User: The target is a GntR family bacterial regulatory protein from Burkholderia: MQGFIETAVGRASESRATRLAQDWRPDFSRIRGHVAFAIADQIEEAIRAGLFRPGDRLPSQQAIADSLGFHPNTVYAAFREVARRGLIKGFAGRGTLVLDYALS

The starting antibody Fv, with chains H: and L: each numbered sequentially, is: VH: EVQLVESGAEVKKPGSSVKVSCKASGYTSRNSETHWVRQAPGQGLEWMGGIAHFLGIAYYAQKFQGRVTITADESTSTAYMELSSLRSEDTAVYYCARVSYLYGYVEAVWGQGTTVTVSS VL: QSALTQPASVSGSLGQSVTISCTGTSSDVGGLDYVSWYQQHPGKAPNLMIYETNRASGVSNRFSGSKSGNTASLTISGLQAEDEADYYCSSEGLNDIYVFGGGTKLTVL

Structure prediction before any mutation:
């Protein structure tokens, strides 16, 4: 199943980009000043670059916290800031999903 | 300008169900939600649940879980709230509110309210 | 966040200022989130006045919102008779669960 999707013309590159999105993490070396805002800015950057498409699920807060070595509360604050920008929304049992910001 | 029009007032018997509609006219963003809020006579506002239109995900206040169903028909720009197993304490005005998320701010529009009276 | 506390009533004279408080529990991470303020006149639907600390479109600059820790405040300056209404705060908790405060009846003397 996986290999079939990857060999489809045009769709293989989209599937690869989707898998890379699930592996994406904020870049620790670019975090300066207000840490939660810096993380939020990188998430917004990734969304606007098309790495996370409307309906896609972000990496978990815990996965991001583990990758950066920050307390989970710092990543929570970053997620709340991205949500305040209207770009994401959390749903119990479904994770944090990207909204359709292109229509706003 | 978005306007929300709710269905007309209803008188129901205990144990029955009511389904209130909320039709949006004018431009509506898919990046929006419809929330249902009720107000019993002389009481405050009580959030019941909502639906995220783009994602098609409905979610509910715990008090109403199992009795309320919120749906939407995007082809008619209409949201629905159905409350089952009605009791006299469900007598209230039922509002819909459409919340649109814009970059860095939020807009909200309210329906006129639907009076539901549950009498034995 | 399962409850928000507002005073049941406040009053002020024409031309003066009043402040209505909205307090969540101290157990909330980061304090209150996405606090909104709604005005409701008798027999009418609520109307959004403040989202976070920003006025909604068309709302007089006599209305201002602030938030510090677990408390949000709505301040109304230059009170007018039309300001007599019920005022509700709301907060959006984790996973998009909304909570309303109990409401505050503002009487303009």
């Amino acid at each position: 199943m996986q290999g079939f999707i990857e060999t489809a013309v045009g769709r293989a590159s989209e599937s690869r980009a989707t898998r890379l999105a699930q592996d994406w993490r904020p870049d620790f070396s670019r975090i300066r000043g207000h840490v939660a805002f810096a993380i939020a800015d990188q998430i917004e950057e990734a969304i606007r670059a098309g790495l996370f498409r409307p309906g896609d699920r972000l990496p978990s807060q815990q996965a991001i916290a583990d990758s950066l070595g920050f307390h989970p509360n710092t990543v929570y604050a970053a997620f709340r800031e991205v949500a305040r920008r209207g770009l994401i929304k959390g749903f119990a049992g479904r994770g944090t999903l990207v909204l359709d910001y292109a229509l706003s | 300008e978005v306007q929300l029009v709710e269905s007309g007032a209803e008188v129901k018997k205990p144990g029955s169900s009511v389904k209130v509609s909320c039709k949006a006219s004018g431009y509506t963003s898919r990046n929006s939600e419809t929330h249902w809020v009720r107000q019993a006579p002389g009481q405050g506002l009580e959030w019941m649940g909502g639906i995220a239109h783009f994602l098609g995900i409905a979610y509910y206040a715990q008090k109403f879980q199992g009795r309320v169903t919120i749906t939407a028909d995007e082809s008619t720009s209409t949201a629905y709230m159905e409350l089952s197993s009605l009791r006299s304490e469900d007598t209230a005005v039922y509002y819909c509110a459409r919340v649109s998320y814009l970059y860095g701010y939020v807009e909200a529009v309210w329906g006129q309210g639907t009076t539901v009276t549950v009498s034995s | 966040q399962s409850a928000l506390t507002q005073p049941a009533s406040v009053s002020g004279s024409l031309g003066q200022s009043v402040t209505i408080s909205c307090t969540g529990t101290s157990s909330d991470v980061g304090g209150l989130d996405y606090v909104s303020w709604y005005q409701q006149h008798p027999g009418k639907a609520p109307n959004l006045m403040i989202y976070e600390t920003n006025r909604a479109s068309g709302v007089s600059n006599r209305f201002s919102g602030s938030k510090s820790g677990n408390t949000a405040s709505l301040t109304i300056s230059g009170l007018q008779a039309e300001d007599e209404a019920d005022y509700y705060c709301s907060s959006e908790g984790l996973n998009d669960i909304y909570v309303f405060g109990g409401g505050t009846k503002l009487t303009v003397l």

Expert: Every structure, gain, loss and tie described here is a computational estimate, not a measurement.

User: Does binding get better or worse with H:R30H + H:F54K?

Expert: Far worse, by prediction. In the parent, H:Arg30 forms a salt bridge with target Asp100 and touches Leu103, while H:Phe54 rests against target Pro54 and Asp100. The mutant cannot be placed reliably, so blaming the loss of these contacts is an inference.

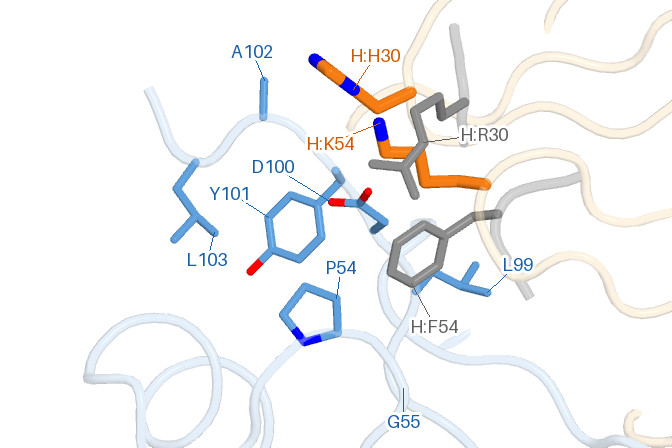
H:R30H + H:F54K near target Pro54, Asp100 and Leu103, with old side chains gray, new ones orange and target residues blue. Here and below, any dashes link polar atoms that lie close in one sampled model; the text counts only contacts that most of the models share.

User: Does L:Y34F strengthen or weaken the complex?

Expert: It strengthens the modelled complex, and this mutant becomes the parent. L:Tyr34 hydrogen-bonds to the backbone of target Arg80 and Arg84. Phenylalanine gives up those bonds but still lies against the helix at Arg80, Ala83 and Arg84. Backbone hydrogen bonds also appear from H:Gly104 to target Arg85 and from L:Asp33 to target Arg80, which may outweigh the missing hydroxyl.

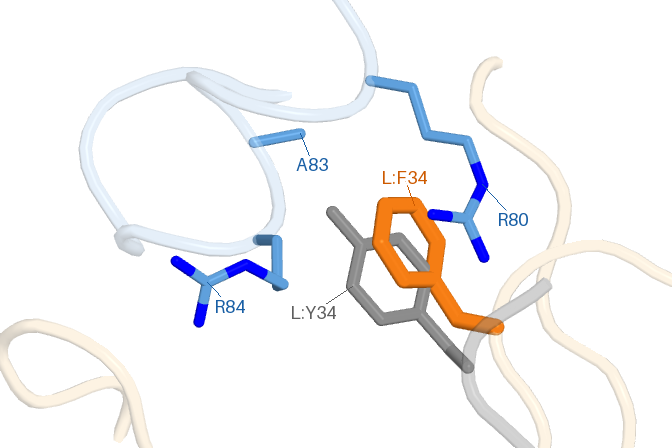
L:Y34F beside target Arg80, Ala83 and Arg84.

User: Does H:F54M + H:G104I weaken the interaction?

Expert: Yes, the predicted interaction weakens. H:Met54 touches target Leu99 and Asp100 but loses the ring's contact with Pro54. H:Ile104 keeps the backbone bond to target Arg85. A flexible methionine may fit the proline less well, though replacing the glycine could also cost something.

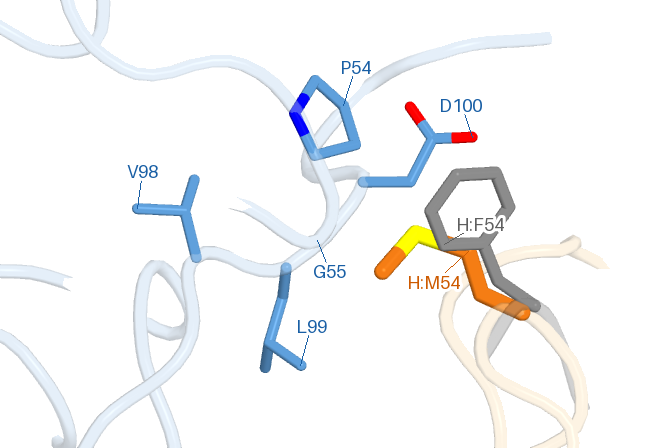
H:F54M beside target Pro54, Leu99 and Asp100.

User: Will the target be bound less tightly after H:E33D + H:S100A?

Expert: No, tighter binding is predicted, and both substitutions carry forward. The shorter H:Asp33 keeps the salt bridge to target Lys89 without glutamate's packing, and H:Tyr59 now lies against that lysine. Neither H:Ser100 nor H:Ala100 makes a lasting target contact, but neighboring H:Tyr101 and H:Leu102 now reach target Ser104. Either substitution could be responsible.

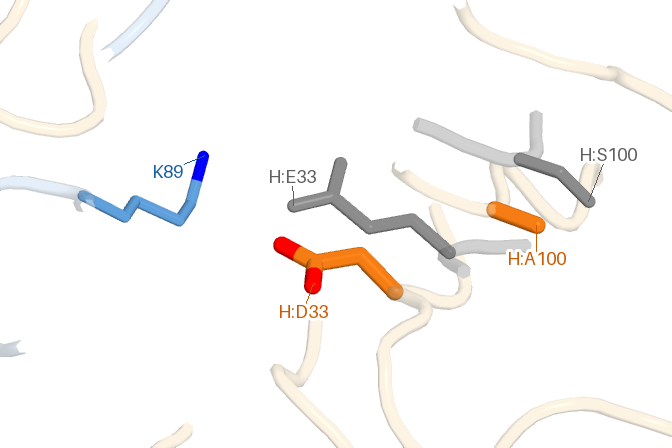
H:E33D + H:S100A, shown with target Lys89.

User: Compared with the parent, does H:F54K + H:G56N improve binding?

Expert: No, computed binding declines sharply. H:Phe54 covers target Pro54, Leu99 and Asp100, whereas lysine keeps only Asp100. H:Asn56 stays off the target, like the glycine, and the contacts with target Ser104 disappear. This patch seems to need a nonpolar surface more than a charge to match its aspartate.

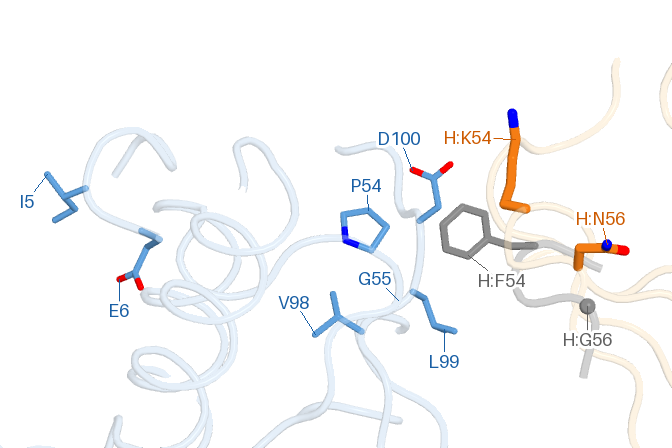
H:F54K + H:G56N near target Pro54, Leu99 and Asp100.

User: Should I expect H:Y103F + L:D33A to boost binding?

Expert: No, expect a large decline. H:Tyr103 hydrogen-bonds to target Glu44 and nestles against Glu44, Arg85 and Leu87, while phenylalanine retains only Arg85. L:Ala33 keeps its backbone bond to target Arg80 but loses aspartate's bond to Tyr76. The heavy chain also loses its backbone bond to target Arg85 and its Ser104 contacts. The two polar groups probably help anchor their loops, though their effects cannot be separated.

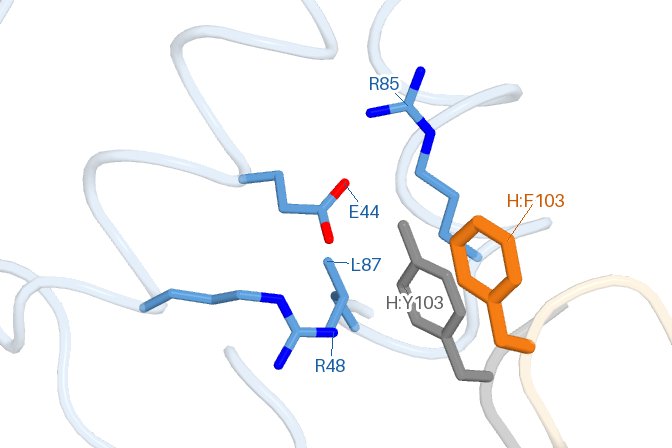
H:Y103F among target Glu44, Arg48, Arg85 and Leu87.

User: Is binding better or worse with L:F34S?

Expert: Worse, the prediction says. The ring of L:Phe34 spans target Arg80, Ala83 and Arg84, and serine appears too short to reach them. New contacts from L:Leu32 to target Arg80 and from L:Glu52 to target Arg84 do not compensate, and those with target Ser104 are lost.

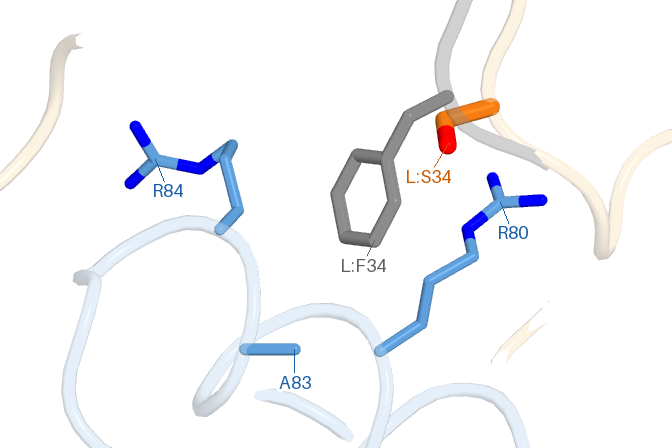
L:F34S beside target Arg80, Ala83 and Arg84.

User: Does H:L55F + H:Y101D make the complex stronger or weaker?

Expert: Weaker, as modelled. H:Phe55 adds target Val98 and Leu99 to leucine's contacts with Phe91 and Leu97. However, H:Asp101 loses tyrosine's backbone bond to target Ser104 and only grazes the surface, while H:Tyr103 stops packing against target Glu44 and Leu87. Disturbing this CDR-H3 loop may cost more than the added ring gains.

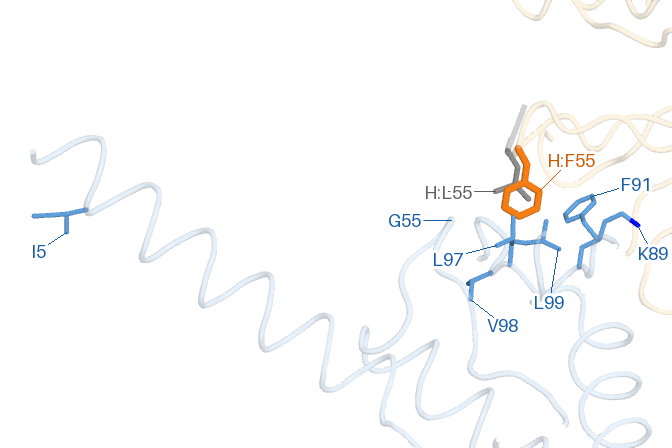
H:L55F near target Phe91, Leu97, Val98 and Leu99.

User: Is the interaction weakened by H:S29Y + H:S32D?

Expert: Yes, it is predicted to weaken. Neither position holds the target before or after. Elsewhere, L:Asp96 gains a salt bridge to target Lys89, and the contacts with target Ser104 vanish. The contacts offer no clear explanation.

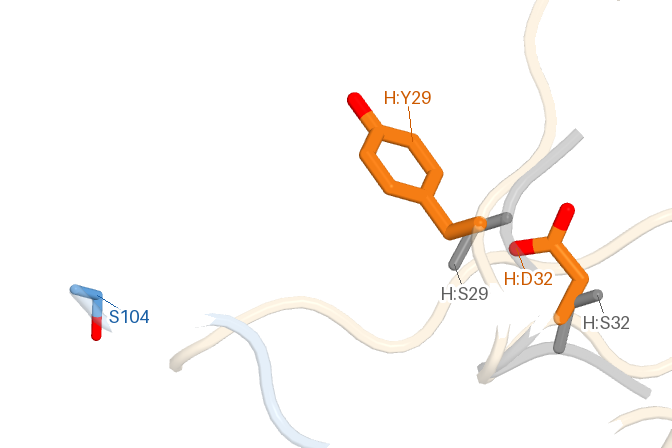
H:S29Y + H:S32D, shown with target Ser104.

User: Will the target be held less tightly after H:D33W + H:I57W?

Expert: Yes, a looser hold is expected. H:Trp33 trades the salt bridge with target Lys89 for packing against Lys89, Phe91 and Leu99. H:Trp57 adds target Leu97 to isoleucine's Phe91 and Arg94. The antibody shifts, and despite some new contacts, H:Phe54, H:Leu55 and H:Tyr59 each lose one. Excess bulk and the missing charge pair are both plausible causes.

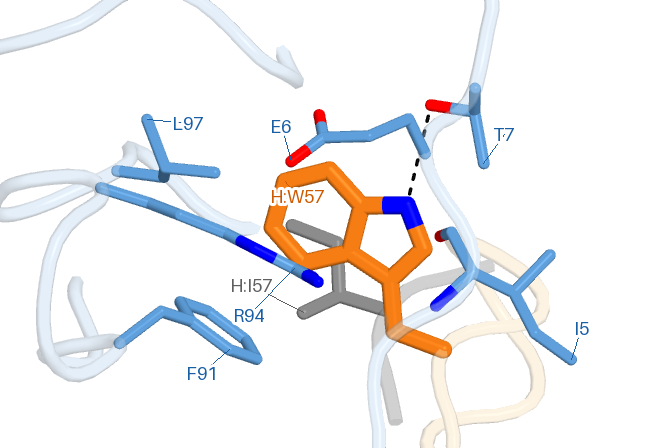
H:I57W near target Phe91, Arg94 and Leu97.

User: Does L:G30R + L:D96G bind better than the parent?

Expert: Yes, predicted binding improves, making this the new parent. L:Gly30 has no stable contact, but arginine reaches target Asn73 and Tyr76 and bonds through its backbone to Arg80. L:Asp96 bonds to the backbone of target Gly90 and Ala92 and touches Phe91, whereas glycine merely brushes Lys89 and Gly90. L:Leu32 and L:Asp33 gain contacts with target Arg80. The benefit could come from these additions or from glycine letting its loop relax.

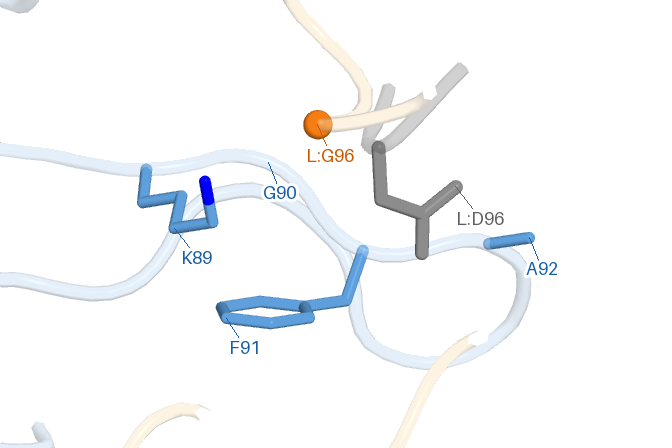
L:D96G beside target Lys89, Gly90, Phe91 and Ala92.

User: Should I expect a boost from H:A52L + L:F34Q?

Expert: Yes, a boost is predicted, and both substitutions join the parent. H:Leu52 keeps alanine's contact with target Phe91 and extends to Leu99, although H:Leu55 leaves target Phe91 and Leu97 for Gly55. L:Gln34 covers less helix than the ring, but still touches target Arg84 and hydrogen-bonds to the backbone of Arg80. L:Tyr51 and L:Glu52 also engage target Arg84. Better nonpolar filling and new hydrogen bonds may both contribute.

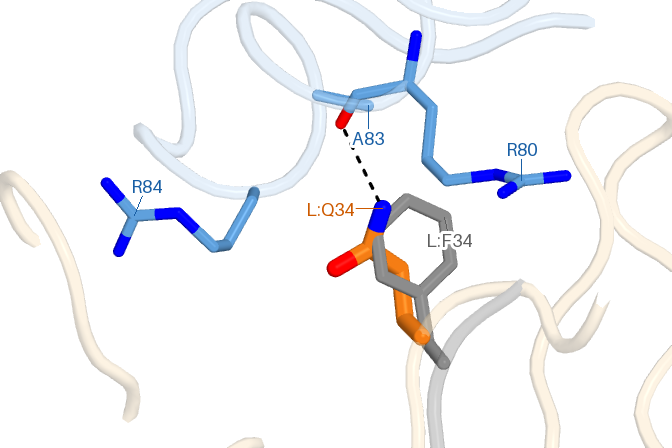
L:F34Q beside target Arg80, Ala83 and Arg84.

User: Does binding get worse or better with H:L102I + L:R30G?

Expert: Neither, by prediction, so the parent stays. H:Ile102 only skims the target, as leucine does. L:Gly30 gives up arginine's hold on target Asn73, Tyr76 and Arg80, but L:Val29 and L:Leu94 pick up contacts with target Tyr76. This suggests that the arginine is dispensable here.

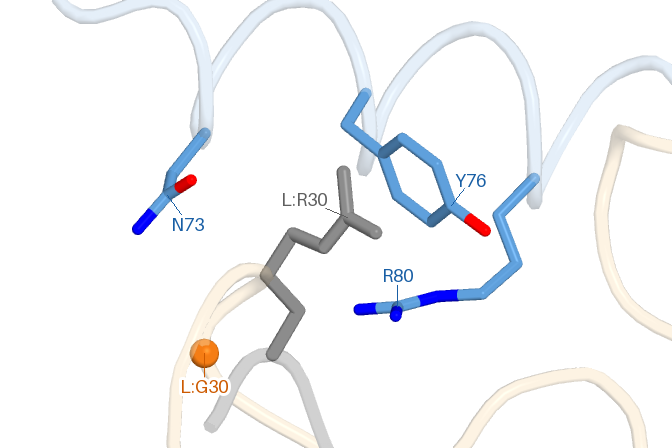
L:R30G near target Asn73, Tyr76 and Arg80.

User: Does L:N54D strengthen or weaken the complex?

Expert: It does neither in the model and is not kept. L:Asn54 has only a glancing contact with target Arg84, and aspartate forms no lasting one. The position is probably too peripheral for a useful salt bridge.

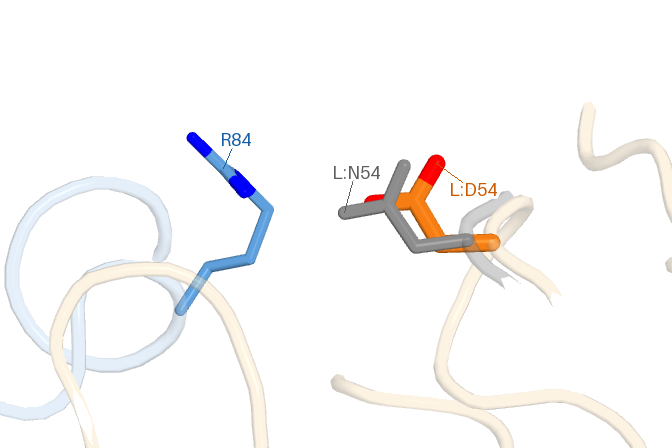
L:N54D, shown with target Arg84.

User: Does H:Y27V + L:R30Y weaken the interaction?

Expert: No, the computed interaction is essentially unaffected, and the parent stands. Neither H:Tyr27 nor H:Val27 engages the target steadily. L:Tyr30 reproduces arginine's packing against target Asn73 and Tyr76 and its backbone bond to Arg80, so a positive charge seems unnecessary.

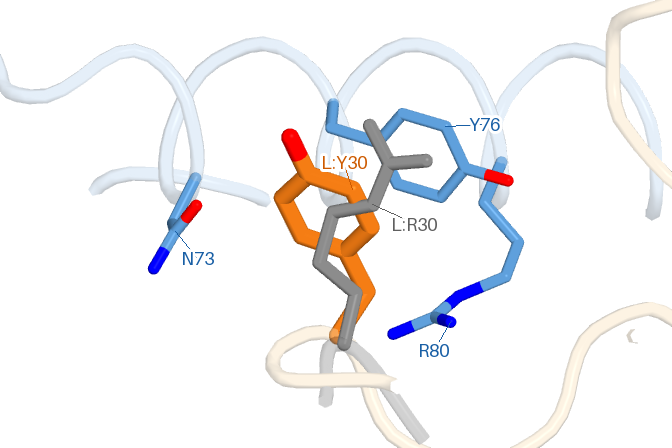
L:R30Y near target Asn73, Tyr76 and Arg80.

User: Which design is best overall?

Expert: The one carrying H:E33D + H:A52L + H:S100A + L:G30R + L:Y34Q + L:D96G. It is predicted to bind far better than the start, with a confidently modelled interface.

Its sequence is: VH: EVQLVESGAEVKKPGSSVKVSCKASGYTSRNSDTHWVRQAPGQGLEWMGGILHFLGIAYYAQKFQGRVTITADESTSTAYMELSSLRSEDTAVYYCARVAYLYGYVEAVWGQGTTVTVSS VL: QSALTQPASVSGSLGQSVTISCTGTSSDVRGLDQVSWYQQHPGKAPNLMIYETNRASGVSNRFSGSKSGNTASLTISGLQAEDEADYYCSSEGLNGIYVFGGGTKLTVL

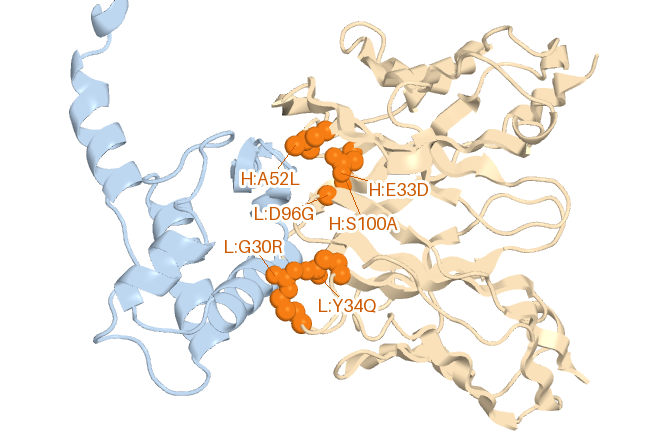
The whole final complex, with the target pale blue, the binder pale orange and side chains that differ from the start as orange spheres.

User: What does this target want from a binder?

Expert: The predictions favor a nonpolar face in CDR-H2: H:Phe54 on target Pro54 and Leu99, with H:Leu52, H:Ile57 and H:Tyr59 around target Phe91. Beside it they favor matched polar groups, namely an acid at H:33 for target Lys89, the hydroxyl of H:Tyr103 for target Glu44, and L:Asp33 for target Tyr76 and Arg80.

L:34 does best with a side chain long enough to reach the target helix at Arg80 and Arg84, such as phenylalanine or glutamine. Glycine suffices at L:96, which in the final model pairs with the backbone of target Gly90. H:27, H:102, L:30 and L:54 appear tolerant of the substitutions tried.

The predictions disfavor serine at L:34. They also count against lysine or methionine at H:54, stripping the polar groups from H:103 and L:33, tryptophans at H:33 and H:57, H:L55F + H:Y101D, and H:S29Y + H:S32D. These warnings come from paired substitutions, so they apply most securely to the combinations tried.